Mutations in a minibinder against an Actinomycetota response regulatory domain-containing protein

The target was a response regulatory domain-containing protein from Actinomycetota, possibly a single domain of it.

Target sequence: MSTPSSPGLRVLVFSHRAQVRESILTAVGRRPAPDLGRVTYVEASTVAEVIGEMDSGEIDLAILDGEAQPTGGMGLCRQLKLEITACPPIVVAVRRKDDRWLATWSQADGVLVHPLDPLAAAETVADVARSARVPTVRG

Starting binder sequence: DTREERFLINMIKLVAELLASAYKNGMSEERILEIYALYIGGVSKKIVEKAIKEVKDPEQKRVLKLYFEKFLKAKNQ

Folding the sequences together gives this model.
């Protein structure tokens, strides 16, 4: 176990359910694509923790459980996009494909559908991380 | 208000826009209640009431209040 380097990704994973967070971490993995470097996961189980981590400026991508409590990740996504300066890309995880219109409303940058397929999950996160939407502090 | 409380109030105001649009476009009551439950139902009544007071658009406020009351009745059966 080595400390992730500065060029690696810090990925926030939010659900009130540890089982859901674990399934996301497992499916996405520590290196979802060769060109992205290693992922350091930051887990959050409450809305306060999500806000604190997203405010820190140190999160490169967030994955939010779309059916989390007290509020689902798509509502969080929409509000985070308004409040967080240079908000990182956000992926939402949903159980049903017919919730895609809600994902569109939320302005999510990507969607994962349970049950998570590791290849599809890693590809989705990698694609989102590569997009021009990834906030990169070039300072 | 705490930062989290302010965040949730503002999020609910955005959801009120969604609920009002769904209502106007004829989405079923069952589906609108499901959306309400998912985004608002787990938030404390105090915070939801503050959000209702802050919604300026009359139709959004009316629909948010309508489903707030419907959701409370469904829980208190």
């Amino acid at each position: 176990m080595s400390t992730p380097s500065s060029p690696g990704l810090r990925v926030l994973v939010f659900s009130h359910r540890a089982q859901v967070r674990e399934s996301i971490l497992t499916a996405v993995g520590r290196r979802p694509a060769p060109d992205l470097g290693r992922v350091t996961y930051v887990e959050a189980s409450t809305v306060a923790e999500v806000i604190g981590e997203m405010d820190s400026g140190e999160i490169d991508l967030a994955i939010l459980d779309g059916e989390a409590q007290p509020t689902g990740g798509m509502g969080l996504c929409r509000q985070l996009k308004l409040e967080i300066t240079a908000c990182p890309p956000i992926v939402v995880a949903v159980r049903r494909k017919d919730d895609r219109w809600l994902a569109t409303w939320s302005q999510a940058d990507g969607v994962l559908v349970h049950p998570l397929d590791p290849l599809a999950a890693a590809e989705t996160v990698a694609d989102v991380a590569r997009s021009a939407r990834v906030p990169t502090v070039r300072g | 208000d705490t930062r989290e409380e302010r965040f949730l109030i503002n999020m609910i105001k955005l959801v009120a826009e969604l609920l009002a649009s769904a209502y106007k476009n004829g989405m079923s009551e069952e589906r609108i209640l499901e959306i309400y439950a998912l985004y608002i139902g787990g938030v404390s009544k105090k915070i939801v009431e503050k959000a209702i007071k802050e919604v300026k658009d009359p139709e959004q406020k009316r629909v948010l209040k309508l489903y707030f009351e419907k959701f409370l009745k469904a829980k208190n059966q």

All structures and binding changes were computed, reflecting a model's assessment of each mutant's interface, and none was measured.

The first mutant, E4→S with L18→I, was predicted to impair binding. In the binder's first helix, E4 had rested against target V47, A48 and I51, which the shorter serine only grazed. I18 kept leucine's contacts with target W101 and W105, so lost reach at position 4 was the more visible cost. The starting design remained the parent.

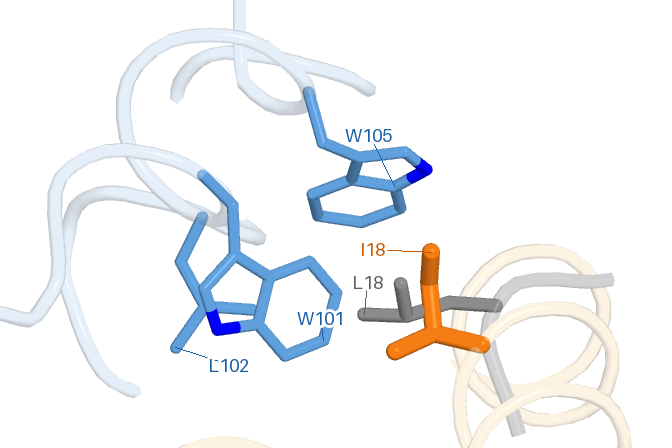
L18→I beside target W101, L102 and W105, with the old side chain gray, the new one orange and target residues blue. Dashes in these pictures mark polar contacts in a single prediction; the text counts only contacts that most of the models share.

For the F7→I, E34→D mutant, the modelled interface bound worse. F7 had lain among target V47, I51, L76, Q79, L80 and E83, whereas isoleucine lost V47, L76 and L80, suggesting that it underfilled this largely hydrophobic site. In the second helix, D34 gave up a marginal contact with target R96.

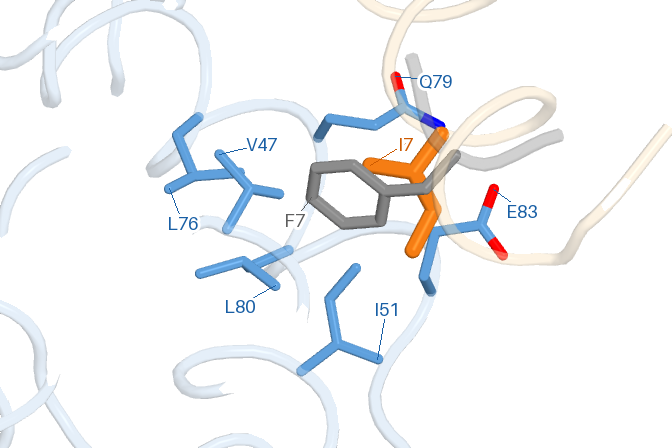
F7→I with target V47, I51, L76, Q79, L80 and E83.

Combining E4→D with E34→D weakened predicted binding. Aspartate preserves charge but is one methylene shorter, and D4 retained target A48 while losing V47 and I51. D34 again fell short of target R96.

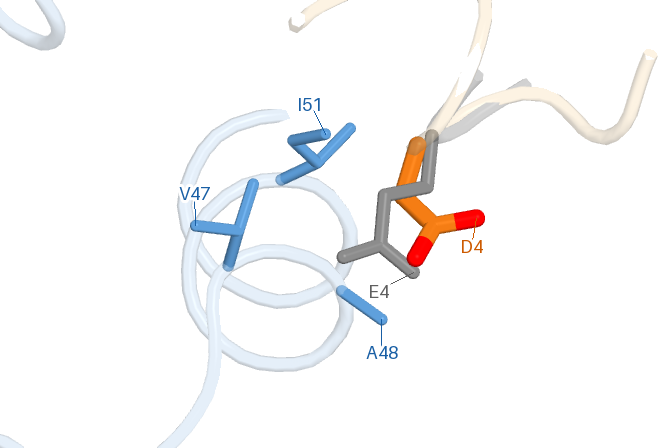
E4→D with target V47, A48 and I51.

The predicted affinity conferred by A22→V and Q60→N exceeded that of the parent. Valine in the first helix brushed target W101, which alanine had not steadily reached, and binder Y39 gained contact with target L102. Position 60 stayed clear of the target, making added hydrophobic surface the likelier explanation, although the mutations were not separated. This mutant became the parent.

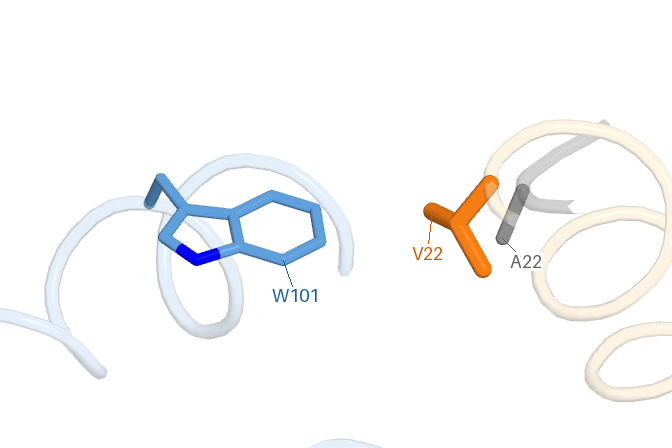
A22→V beside target W101.

Introducing L38→E and V43→I improved computed binding. E38, in the second helix, kept leucine's contact with target E67 and its backbone hydrogen bond to G72, while the loop residue I43 lay against target P70 as valine had. Elsewhere, binder V22 settled against target W101, but the salt bridge from binder E34 to target R96 was lost. These contacts did not clearly explain the gain. Both mutations were carried forward.

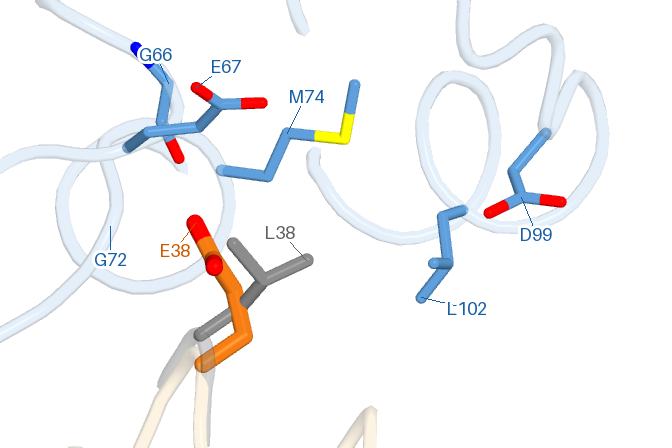
L38→E with target G66, E67, G72, M74, D99 and L102.

With F7→Y and V15→W, the interface was predicted to bind far worse. Tyrosine lost target V47 and L76, perhaps because its hydroxyl suited the site poorly. W15 extended beyond valine's partner, target W105, to M74, G75 and L102, but the binder lost both the R3 salt bridge to target E83 and the E38 backbone bond to target G72. The added bulk may have displaced the helices.

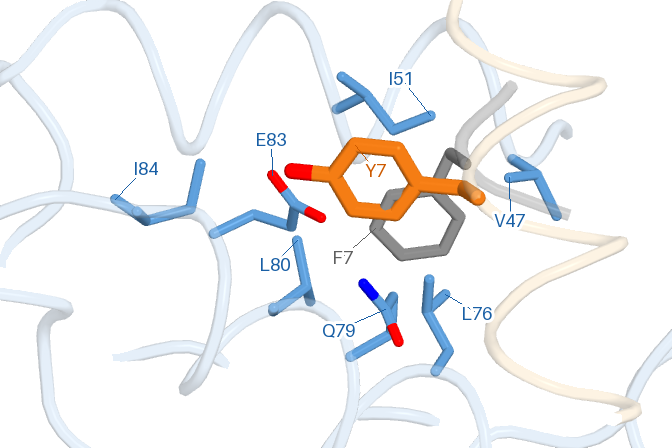
F7→Y with target V47, I51, L76, Q79, L80, E83 and I84.

Overall, the N10→R, L18→F mutant was expected to bind more weakly. R10 formed a salt bridge with target E83, which asparagine had only skimmed, but binder R3 lost its own bridge to that residue. Likewise, F18 added target L102 to W101 and W105, while binder I35 lost W101. Both new side chains seemed to compete with existing contacts.

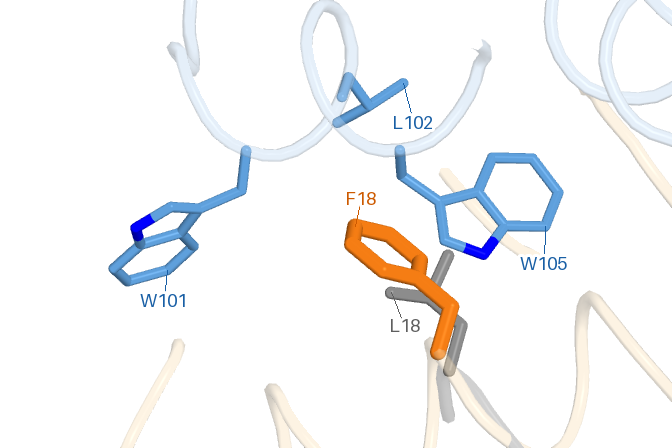
L18→F with target W101, L102 and W105.

The modelled affinity conferred by R3→Y and M11→A trailed far behind the parent's. The mutant could not be placed reliably, so its contacts were unknown. In the parent, R3 had paired with target D55 and E83, and M11 had covered target T71, G75, L76 and Q79. Tyrosine lacks the charge for the former role, and alanine the length for the latter.

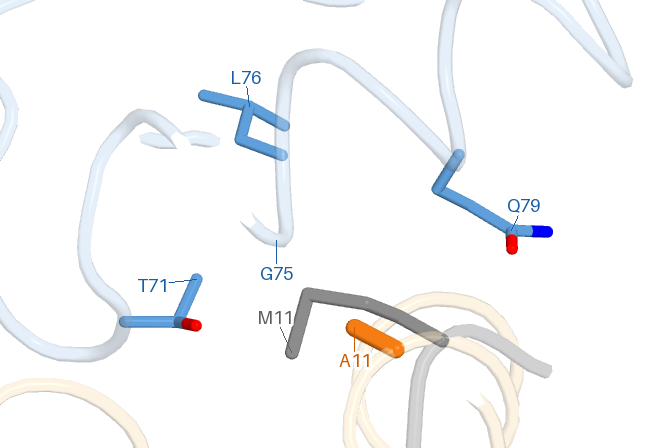
M11→A with target T71, G75, L76 and Q79.

The pair F7→L and M11→D severely impaired predicted binding, and no dependable arrangement of the complex emerged. These positions lie one helical turn apart and had shared target L76 and Q79. Removing the aromatic ring while putting a charge in methionine's place plausibly disrupted that common hydrophobic patch.

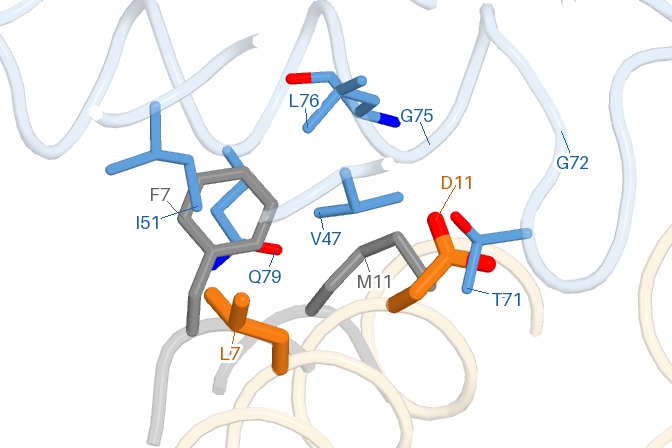
F7→L and M11→D with target V47, I51, T71, G72, G75, L76 and Q79.

For the E4→L, R31→M mutant, computed binding was about the same as the parent's. Leucine preserved contact with target V47 and A48, suggesting that glutamate's carbon chain mattered more there than its charge. M31, in the second helix, lost the salt bridge to target D99, which was either dispensable or compensated for. The parent was retained.

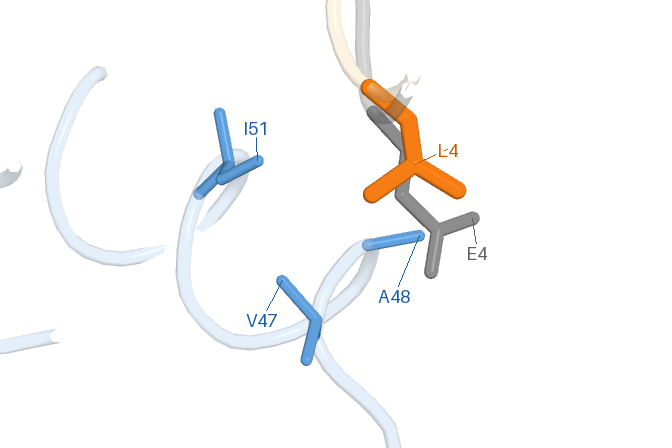
E4→L with target V47, A48 and I51.

The R3→N, E4→F mutant was predicted to bind much more weakly. Asparagine lost arginine's contact with target I51 and its salt bridges to D55 and E83, and a new hydrogen bond from binder N10 to target E83 apparently did not make up for them. F4 still met target V47 and A48, though a penalty for its bulk could not be excluded.

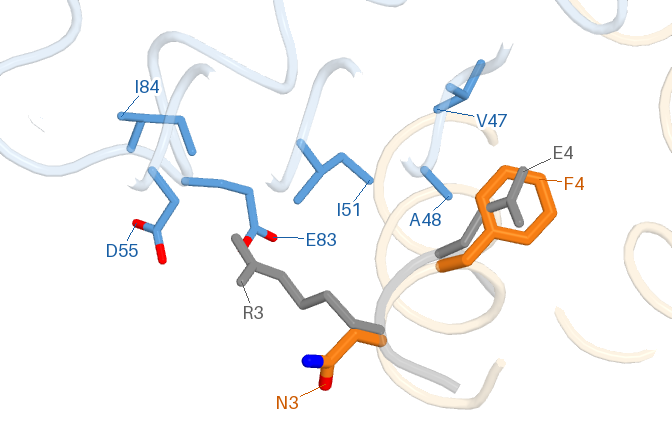
R3→N and E4→F with target V47, A48, I51, D55, E83 and I84.

The expected affinity conferred by Y39→L and G42→S roughly equalled that of the parent. L39, in the second helix, kept the backbone hydrogen bond to target T71 but exchanged G72, M74 and G75 for W105. In the following loop, serine sat more closely against target Q69 and P70 than glycine had. Gains and losses may have balanced, and neither mutation was kept.

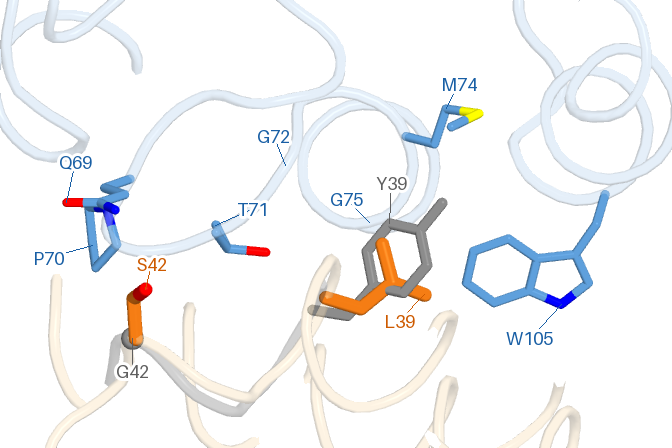
Y39→L and G42→S with target Q69, P70, T71, G72, M74, G75 and W105.

Together, E4→D and L8→A greatly impaired modelled binding, leaving the binder's placement uncertain. E4 had contacted target V47 and A48, and L8 had lightly touched target V47 and T71. Shortening both probably withdrew cover from V47, consistent with the earlier D4 mutant.

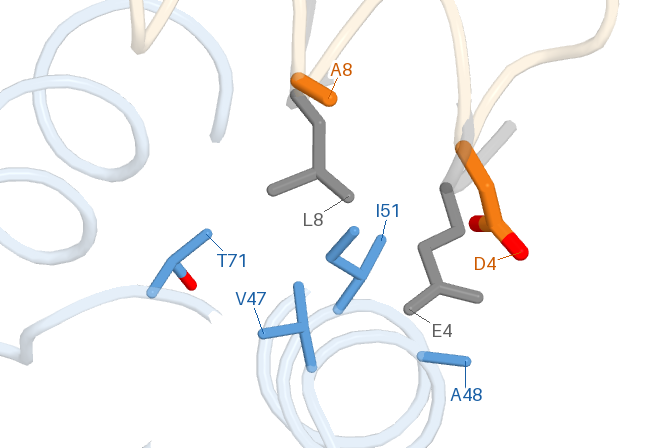
E4→D and L8→A with target V47, A48, I51 and T71.

For F7→R with M27→K, the interface was computed to bind far worse, and no trustworthy complex was obtained. Both mutations put a positive charge where a hydrophobic side chain had met the target, F7 in the site lined by V47, I51, L76 and L80, and the loop residue M27 against W101. Either charge could have been costly to bury.

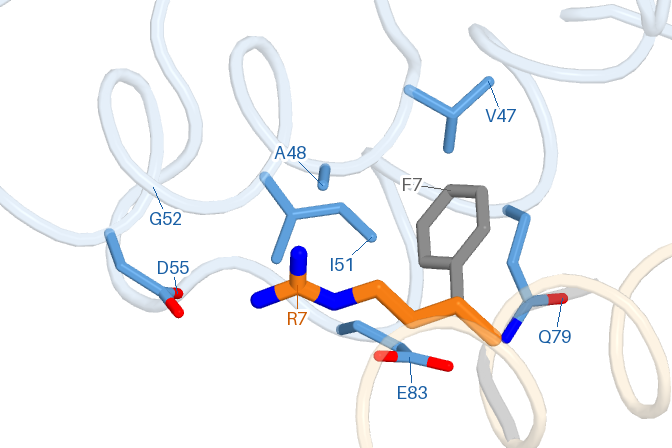
F7→R, with the mutant laid onto the parent's pose, beside target V47, A48, I51, G52, D55, Q79 and E83.

On balance, the R3→G, V22→L mutant had weaker predicted binding. L22 maintained valine's contact with target W101, whereas glycine gave up target I51, D55 and E83. Binder N10 again hydrogen-bonded to target E83, but the missing arginine remained the likelier cause of the decline.

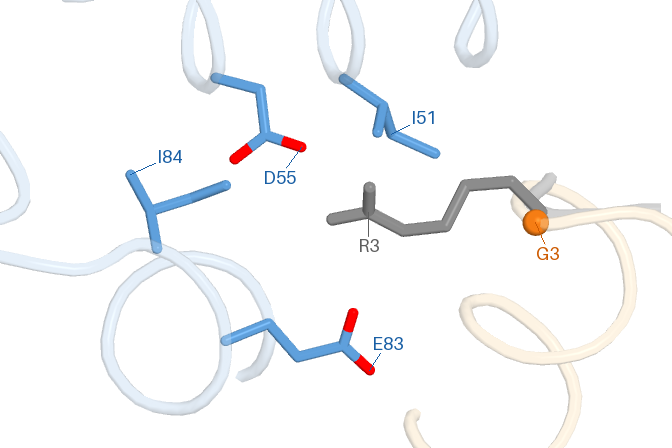
R3→G with target I51, D55, E83 and I84.

The predicted affinity conferred by E38→L and Y39→L surpassed that of the parent. The restored L38 kept target E67 and the backbone bond to G72, while removing a negative charge from beside E67. L39 retained its backbone bond to target T71 and its contact with M74, and traded G72 and G75 for W105. Binder E34 regained its salt bridge to target R96, and binder G42 formed a backbone hydrogen bond with target P70. Since Y39→L had been neutral alongside G42→S, the benefit may have depended on its neighbours. Both mutations were kept.

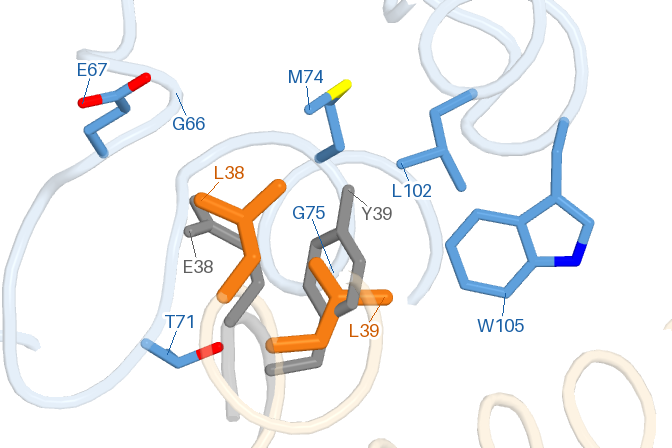
E38→L and Y39→L with target G66, E67, T71, M74, G75, L102 and W105.

This mutant was the best overall. It differed from the start by A22→V, Y39→L, V43→I and Q60→N, and was predicted to bind far better, through a confidently modelled interface.

Final binder sequence: DTREERFLINMIKLVAELLASVYKNGMSEERILEIYALLIGGISKKIVEKAIKEVKDPENKRVLKLYFEKFLKAKNQ

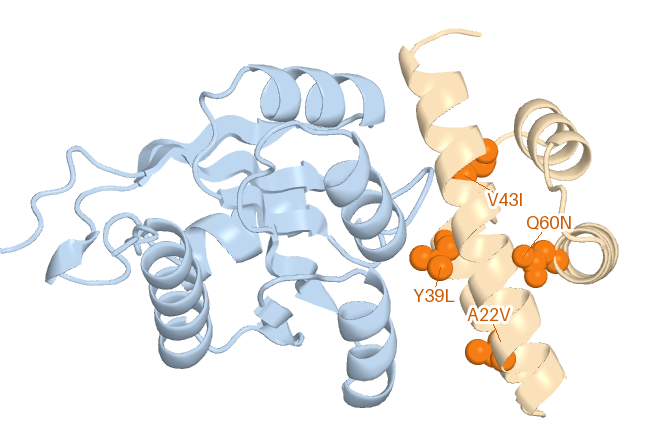
The final complex, with the target pale blue, the binder pale orange and side chains that differ from the start shown as orange spheres.

Because mutations came in pairs, the preferences at individual positions remained inferences. In the binder's first helix, the predictions favored arginine at position 3 for target D55 and E83, a medium-length side chain such as glutamate or leucine at 4, phenylalanine at 7 for the hydrophobic site around target V47, I51, L76 and L80, and methionine at 11. Around target W101, L102 and W105, they favored moderately sized hydrophobic residues, namely binder L18, V22, M27, I35 and L39. Binder L38, L39 and G42 supplied backbone hydrogen bonds to the target's P70–G72 loop, with binder I43 resting against it and E34 pairing with target R96. The predictions disfavored removing the charge at position 3, shortening 4 or 11, replacing F7, placing charges on the hydrophobic contacts at 7, 11 or 27, and adding aromatic bulk at 15 or 18.